The starting design is a helical minibinder of 93 residues that lays its fifth and sixth helices across the β-strands of its target, a HigB family toxin from a type II toxin-antitoxin system of Gammaproteobacteria. All structures and effects on binding described here are computed, not measured.

Target sequence: MHVISRKPFADAIKKYPNDAAAIESTYNVLNRGDFKTPQELKAVFGSLDNFKYKDKWWIIDIGGNNLRILAFIEFRHNRIFVKHIVSHKEYDLLCKKYRL

Starting binder sequence: QRPVTYDDLVELAWLRELYRREGYSPAMLRRARRAIRRNPGLIRRQLERAGFNVDLDLVFDIVDAIREAEGLSRRDADALFIAFAERVLEANA

In silico complex, binder last:
């Protein structure tokens, strides 16, 4: 699917070097794959779930659940906008912002 | 030399805010402005339909129209999308 953009993945590799392989693998799978439905994407990323606070936003856990991706996904046009790649601790802080 | 409209002021305010916050080059901002002006009916209808309550689906449509009109590279179109998306998310927060 069209991944918008490479930058959050590159930034996450610098910030979380121990998870670099998982971050890079996730980018490659998303970039190379074609996922027209949430079910197709969940078949590859079993942790795929809706983001509680915003419609059409999704979460994916990577790096053995060390990191969480927050993204807007347009399945109809096979496009994903990656907003955050963060630790679960940082994700909890982000949720407080989005809840308010 | 046509008269300045309300839509011109809204467009200019949004483009200037993108320049100030996101550090877009003046060249990219001029290209985005020209693309919007070449397709005012499509972009205007999308904005009117949303009631200026723009979501990310509308941002994709706007950027796709600009990309097609200006022949933007994928990298430049993605950068433009990210800037508009961040602005929309900020406005809706």
């Amino acid at each position: 699917m069209h991944v918008i953009s490479r930058k959050p993945f590159a930034d996450a590799i610098k910030k979380y070097p121990n998870d670099a392989a998982a971050i890079e693998s996730t980018y490659n799978v998303l970039n190379r794959g074609d996922f027209k439905t949430p079910q197709e994407l969940k078949a590859v990323f079993g942790s795929l779930d809706n983001f509680k606070y915003k419609d059409k936003w999704w979460i994916i856990d990577i790096g053995g659940n060390n990191l969480r991706i927050l993204a807007f996904i347009e399945f109809r046009h096979n496009r994903i906008f990656v907003k955050h790649i963060v630790s679960h601790k940082e994700y909890d802080l982000l949720c407080k912002k989005y809840r308010l | 030399q046509r008269p300045v409209t309300y839509d011109d002021l809204v467009e200019l305010a949004w483009l200037r805010e993108l320049y100030r916050r996101e550090g877009y080059s003046p060249a990219m901002l001029r290209r985005a402005r020209r693309a919007i002006r070449r397709n005012p009916g499509l972009i205007r209808r999308q904005l009117e339909r949303a009631g200026f309550n723009v979501d990310l689906d509308l941002v994709f449509d706007i950027v796709d129209a600009i990309r097609e009109a200006e022949g933007l590279s994928r990298r430049d179109a993605d950068a433009l999308f990210i800037a508009f998306a961040e602005r929309v998310l900020e406005a809706n927060a």

From binder helix 5, Leu56 rests against the target's Trp57, Phe72 and Phe81, while Phe60 lies among the target's Ile4, Phe72, Glu74 and Arg79. Binder Asp57 and Asp64 form salt bridges with target Lys56 and Arg79, respectively.

Along binder helix 6, Arg74 and Asp78 meet target His2, and Asp78, Phe81 and Ile82 gather around target Ile4. Both chains have a phenylalanine at position 81, and the target's touches the binder's Phe81 and Ala85. Farther along, binder Glu86 pairs with target Lys83, and binder Leu89 leans on that lysine and on target Trp57. This design is the first baseline.

With F60L+E86Q, predicted affinity falls sharply. The binder can no longer be placed reliably, so only the old contacts offer clues. Leucine replaces a broad ring on helix 5, and glutamine removes the charge that pairs with target Lys83. Either mutation, or both, could be responsible.

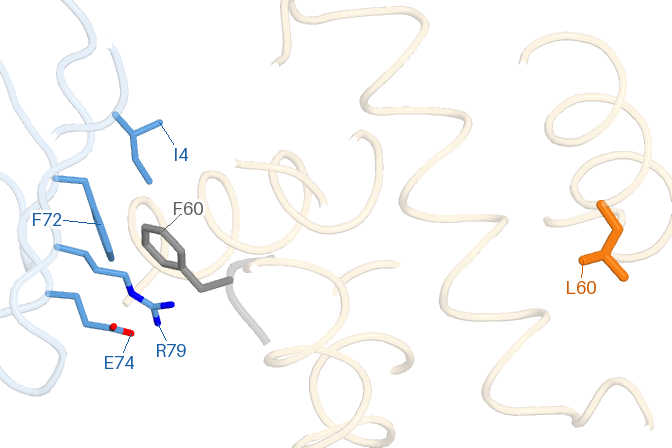
F60L overlaid on the baseline pose, with the old side chain gray, the new one orange, and target Ile4, Phe72, Glu74 and Arg79 blue. Throughout, dashed lines are the polar contacts of just the one model drawn; some don't hold up in repeat predictions, and the text doesn't count them.

F60H+D78Y comes out far behind in the prediction, again without a dependable pose. Histidine is smaller and more polar than the phenylalanine beside target Ile4 and Phe72, while tyrosine puts a bulky ring where aspartate hydrogen-bonds to target His2. Their effects cannot be separated.

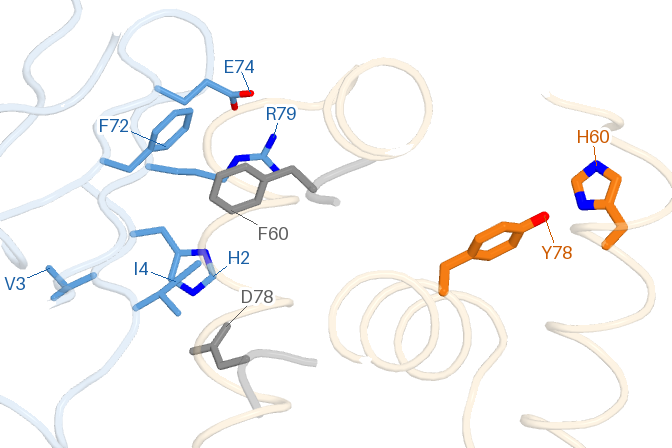
F60H+D78Y overlaid on the baseline pose, with target His2, Ile4, Phe72, Glu74 and Arg79.

A50G brings a predicted gain and becomes the baseline. The position lies in binder helix 4, where neither alanine nor glycine keeps contact with the target. Glycine allows more backbone conformations and might let the helices settle differently, but the contacts do not explain the gain.

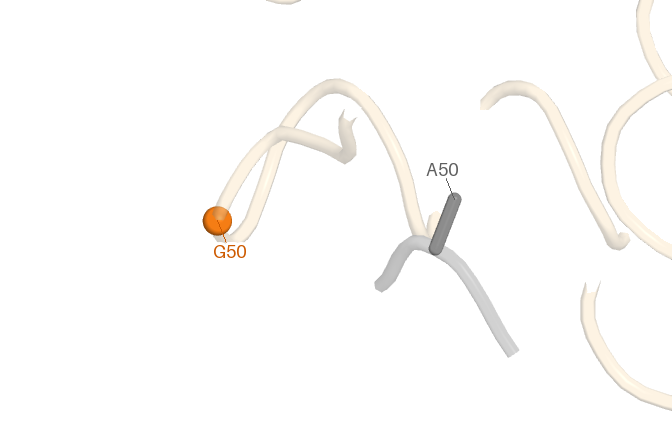
A50G, with the old binder overlaid on the new pose and no target residue close enough to draw.

E22Q leaves predicted affinity about the same. This mutation neutralizes a side chain in binder helix 2, and neither the acid nor the amide engages the target consistently in this comparison. The baseline keeps glutamate.

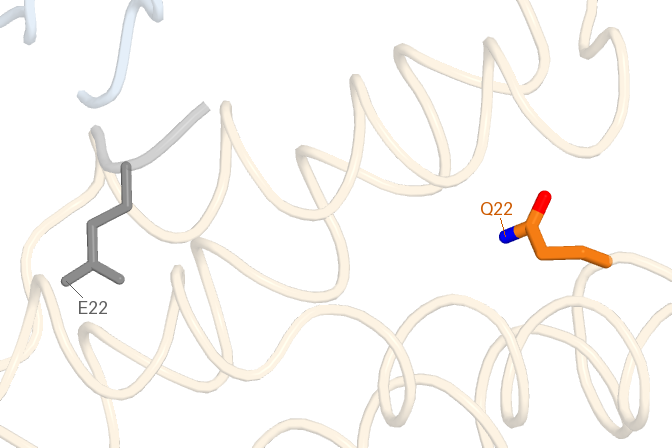
E22Q, with the old binder overlaid on the new pose and no target residue in range.

R67A comes out level in the prediction and is not adopted. Although binder Arg67 belongs to helix 5, it has no lasting contact with the target, and neither does alanine. A residue can sit on a binding helix and still appear dispensable.

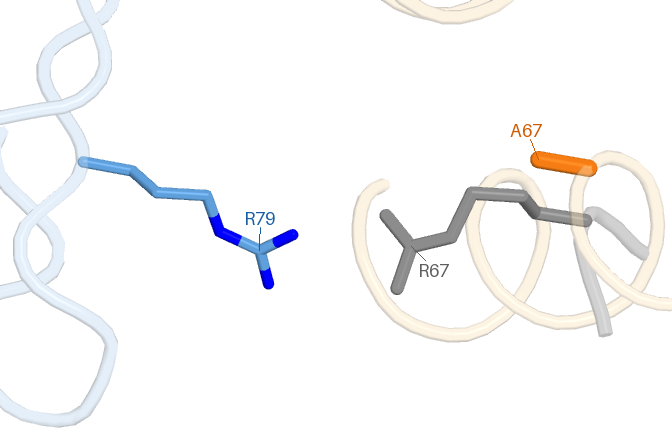
R67A, shown with target Arg79.

With F81Y, predicted affinity is lower. The binder's phenylalanine lies against target Ile4 and Phe81. Tyrosine keeps the first contact, reaches target His2 and hydrogen-bonds to target Arg79, but leaves the target's ring. Its neighbors adjust too: binder Leu56 loses target Phe81, and binder Phe60 and Asp78 lose target Ile4, although Phe60 picks up target Phe81 and binder Asp57 settles against target Lys56. The new hydrogen bond apparently does not repay the disturbed hydrophobic packing.

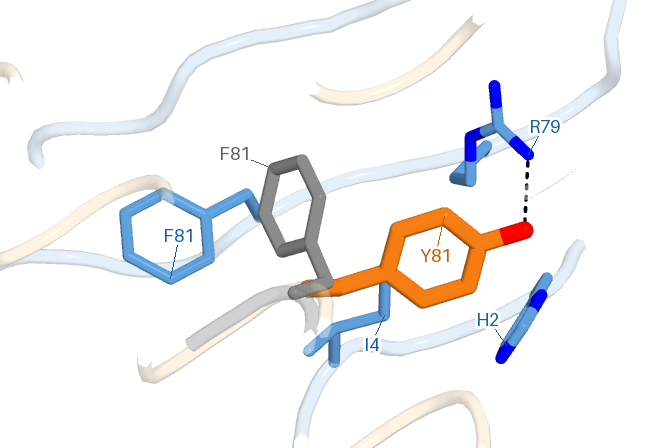
F81Y among target His2, Ile4, Arg79 and Phe81.

I62L makes no appreciable difference to the prediction. It exchanges two hydrophobic isomers at a helix 5 position where neither stays in touch with the target, and isoleucine remains in the baseline.

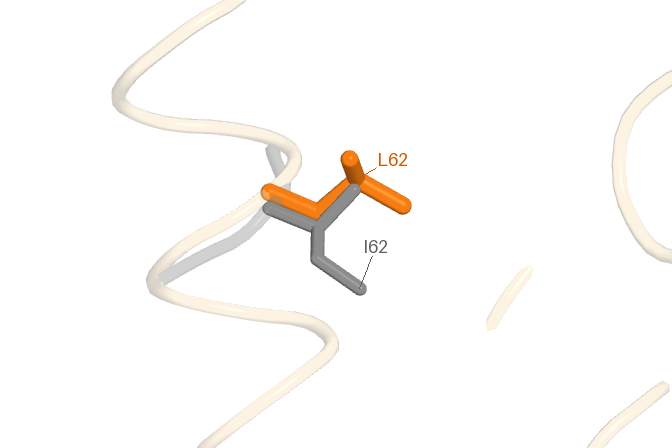
I62L, with no target residue near enough to show.

L89Y gives a predicted loss. Tyrosine meets the same target residues as leucine, Trp57 and Lys83, so the partners alone do not account for it. The larger, flatter side chain may fit less well against the indole ring and the lysine's hydrocarbon stem.

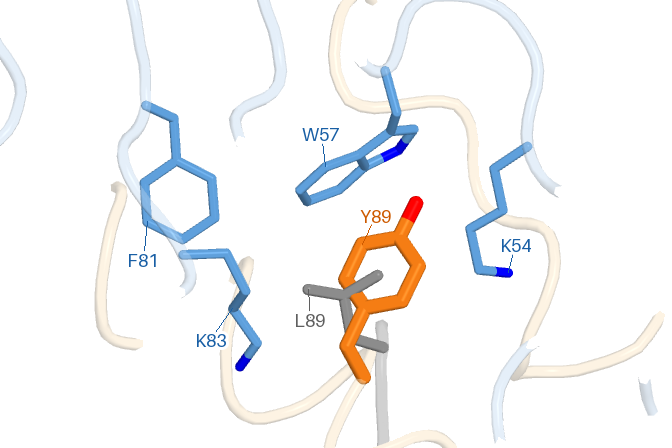
L89Y beside target Lys54, Trp57, Phe81 and Lys83.

D57Y+I82Q comes out behind in the prediction. On helix 5, tyrosine lies against target Lys56, Phe72 and Glu74, relieving the aspartate's like-charge approach to Glu74 but giving up its salt bridge to Lys56. On helix 6, glutamine loses isoleucine's hold on target Ile4 and only grazes target Ser5 and Phe81. The cost could be electrostatic, hydrophobic or both.

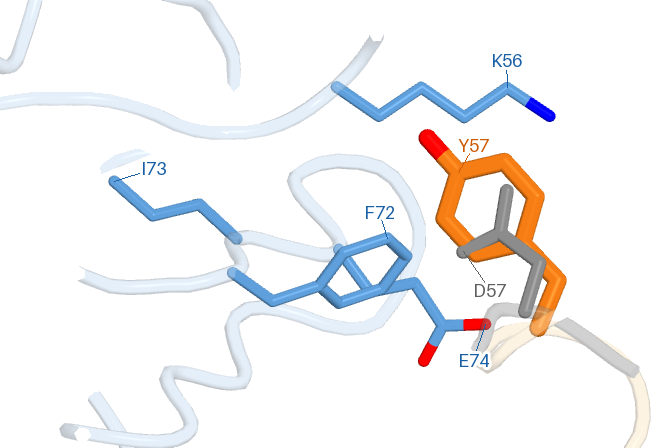
D57Y with target Lys56, Phe72, Ile73 and Glu74.

R74M+L89R produces a large predicted loss, and the binder's placement becomes uncertain. Methionine replaces the arginine that rests on target His2. At the other end of helix 6, arginine would bring a positive charge toward target Lys83, where leucine offers a nonpolar surface. Repulsion is plausible, but neither mutation is tested alone.

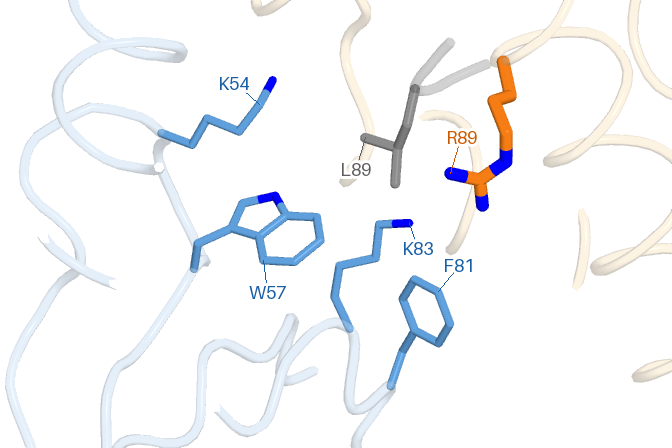
L89R overlaid on the baseline pose, with target Lys54, Trp57, Phe81 and Lys83.

With I82Y, predicted affinity is much lower. Binder Ile82 nestles against target Ile4, whereas tyrosine lies against target Pro8 and Phe81 instead. Binder Leu89 also gains a contact with target Phe81. These additions seem a poor exchange for the fit between two aliphatic side chains, which glutamine also gives up in D57Y+I82Q.

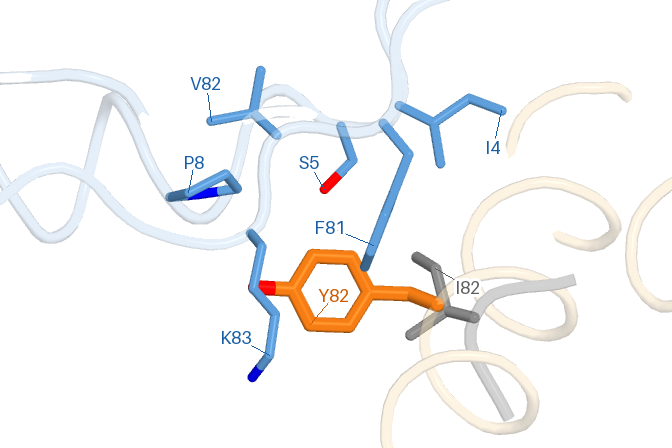
I82Y with target Ile4, Ser5, Pro8 and Phe81.

E86D leaves predicted affinity essentially unchanged, and the baseline retains glutamate. Aspartate is shorter by one methylene group yet still forms the salt bridge with target Lys83. The flexible lysine can probably accommodate either reach.

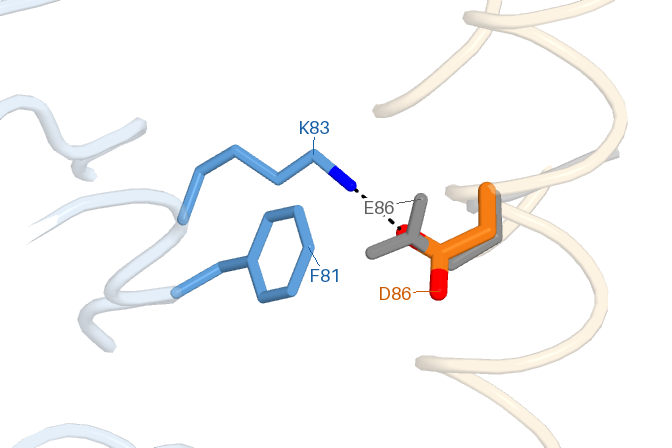
E86D beside target Phe81 and Lys83.

D61Y ends up about even in the prediction and is set aside. Binder Asp61, on helix 5, sits near the like charge of target Glu74. Tyrosine removes that pairing without establishing a contact of its own, which suggests that any repulsion here is mild.

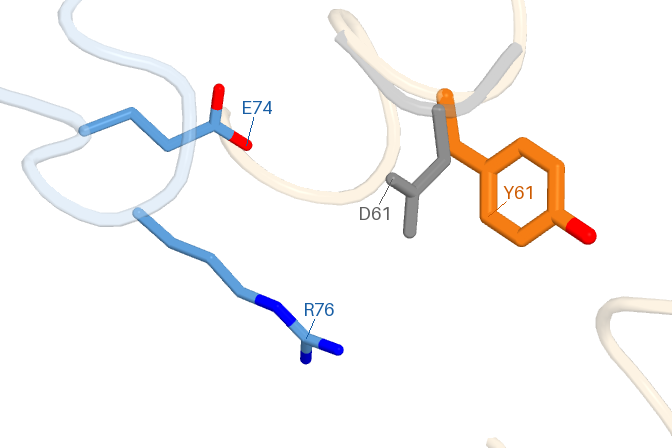
D61Y with target Glu74 and Arg76.

With D57E, predicted affinity holds steady. Glutamate reproduces what aspartate does, bridging to target Lys56, touching target Phe72 and remaining near target Glu74. Either acid appears to serve, and aspartate stays.

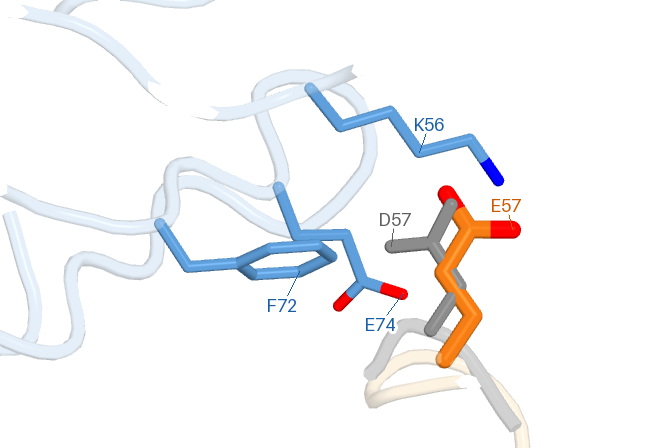
D57E among target Lys56, Phe72 and Glu74.

L89S lowers predicted affinity. Leucine covers target Trp57 and Lys83, but the small, polar serine merely brushes target Lys54 and Trp57. Read alongside the loss with tyrosine and the less interpretable arginine design, this suggests that the site prefers a medium-sized aliphatic side chain.

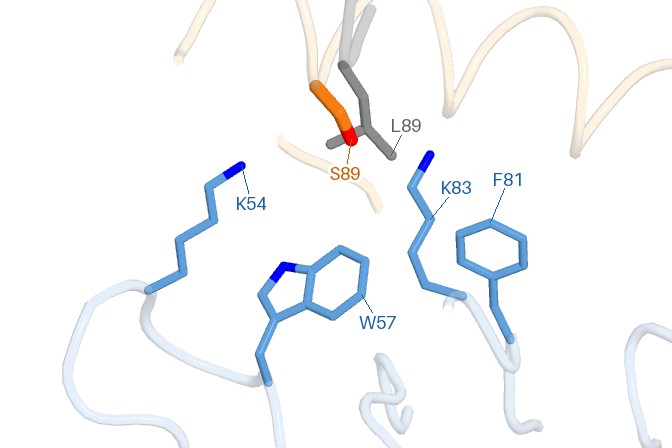
L89S beside target Lys54, Trp57, Phe81 and Lys83.

F81V puts the design far behind in the prediction. Valine still touches target Ile4 but no longer reaches target Phe81, and its β-branched shape is less suited to a helix. Both replacements at this binder position lose the ring-to-ring contact, making that a likely common cause.

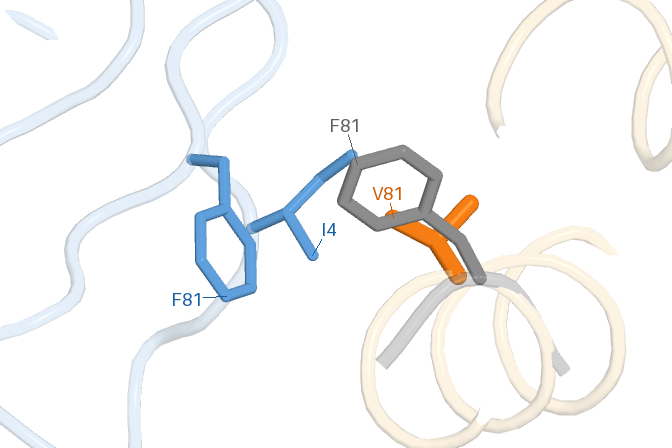
F81V with target Ile4 and Phe81.

With E11D+N92Q, predicted affinity rises sharply, and both mutations join A50G in the baseline. Binder position 11 lies in a loop and has no persistent target contact with either acid. Near the end of helix 6, Gln92 just reaches target Lys54, whereas asparagine has no regular partner. So faint a contact does not explain so large a gain, and neither mutation can be credited alone.

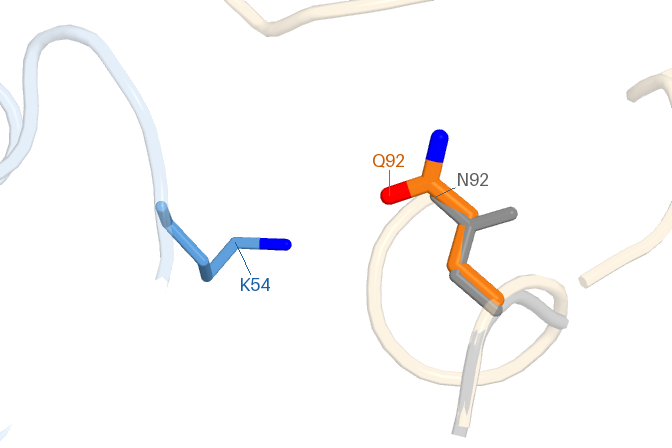
N92Q with target Lys54.

A85L+E86G shows a large predicted loss against this new baseline. Leucine still meets target Phe81, as alanine does, but glycine gives up both the salt bridge and the packing with target Lys83. Elsewhere, binder Leu56, Asp57 and Asp78 lose their packing against target Phe81, Phe72 and His2, respectively. Leucine may wedge the surfaces apart, while glycine removes a charge and may loosen the helix; their shares are unknown.

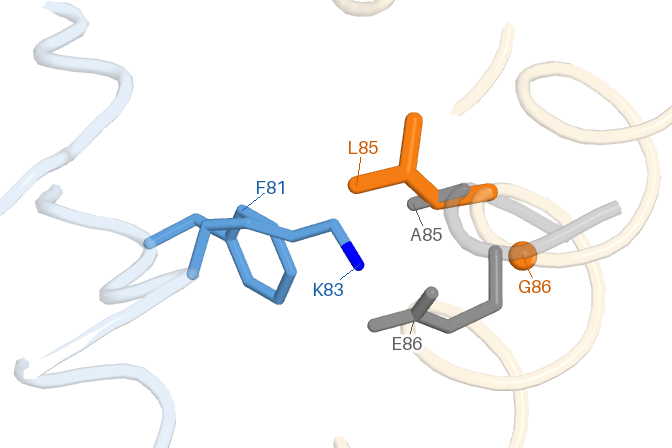
A85L+E86G beside target Phe81 and Lys83.

With D78T, predicted affinity falls steeply. Threonine preserves the hydrogen bond to target His2 and the contact with target Ile4, losing only the packing against the histidine. That modest change hardly explains the size of the loss. A carboxylate may be the better partner for His2, or β-branching may strain helix 6.

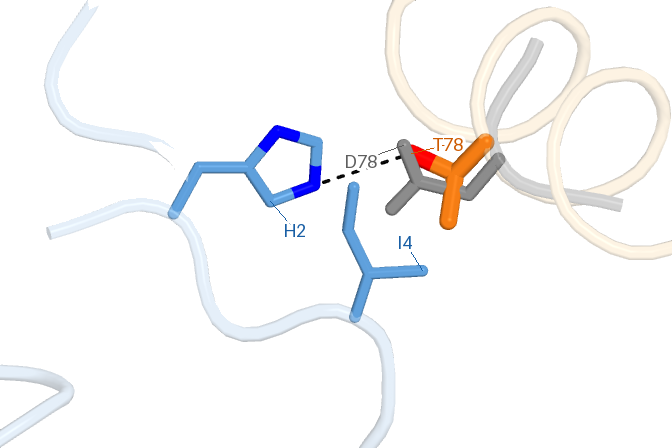
D78T with target His2 and Ile4.

The best design overall is A50G+E11D+N92Q, which comes out far ahead of the start in the prediction and has a confidently modelled interface. It retains the original contact residues, and its model also shows binder Glu22 against target Lys7, binder Asp55 bridging to target Lys56, and binder Arg74 hydrogen-bonding to target His2.

Final binder sequence: QRPVTYDDLVDLAWLRELYRREGYSPAMLRRARRAIRRNPGLIRRQLERGGFNVDLDLVFDIVDAIREAEGLSRRDADALFIAFAERVLEAQA

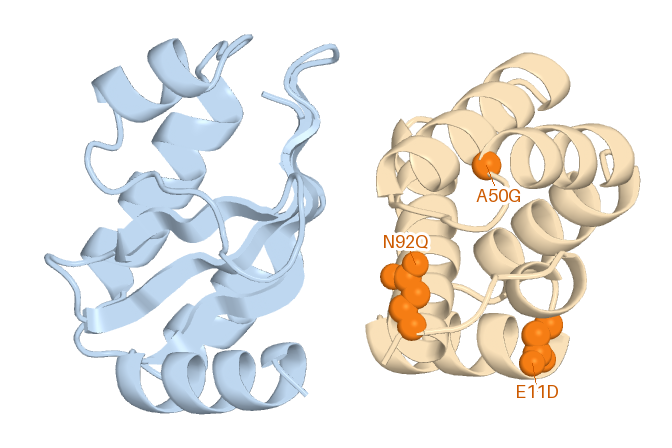
The final complex, with the target pale blue, the binder pale orange, and E11D, A50G and N92Q as orange spheres.

For this target, the predictions favor a closely fitted nonpolar surface over its Ile4, Trp57, Phe72 and Phe81. On the binder, the clearest preferences are phenylalanine at 81, isoleucine at 82 and leucine at 89. Binder Leu56, Phe60 and Ala85 complete that surface, although the first is never varied and the others change only in double mutants.

Around this patch, the predictions favor acidic binder side chains: aspartate at 78 facing target His2, and either acid at 57 and 86 facing target Lys56 and Lys83. Binder Asp64 pairs with target Arg79 but is untested. The changes to avoid are those that shrink, enlarge or add polarity to the central hydrophobic side chains, even when they offer a new hydrogen bond, and probably those that remove the salt bridges. The predicted gains come from mutations outside this core, for reasons the contacts leave open, so the favored course is to preserve the core and explore around it.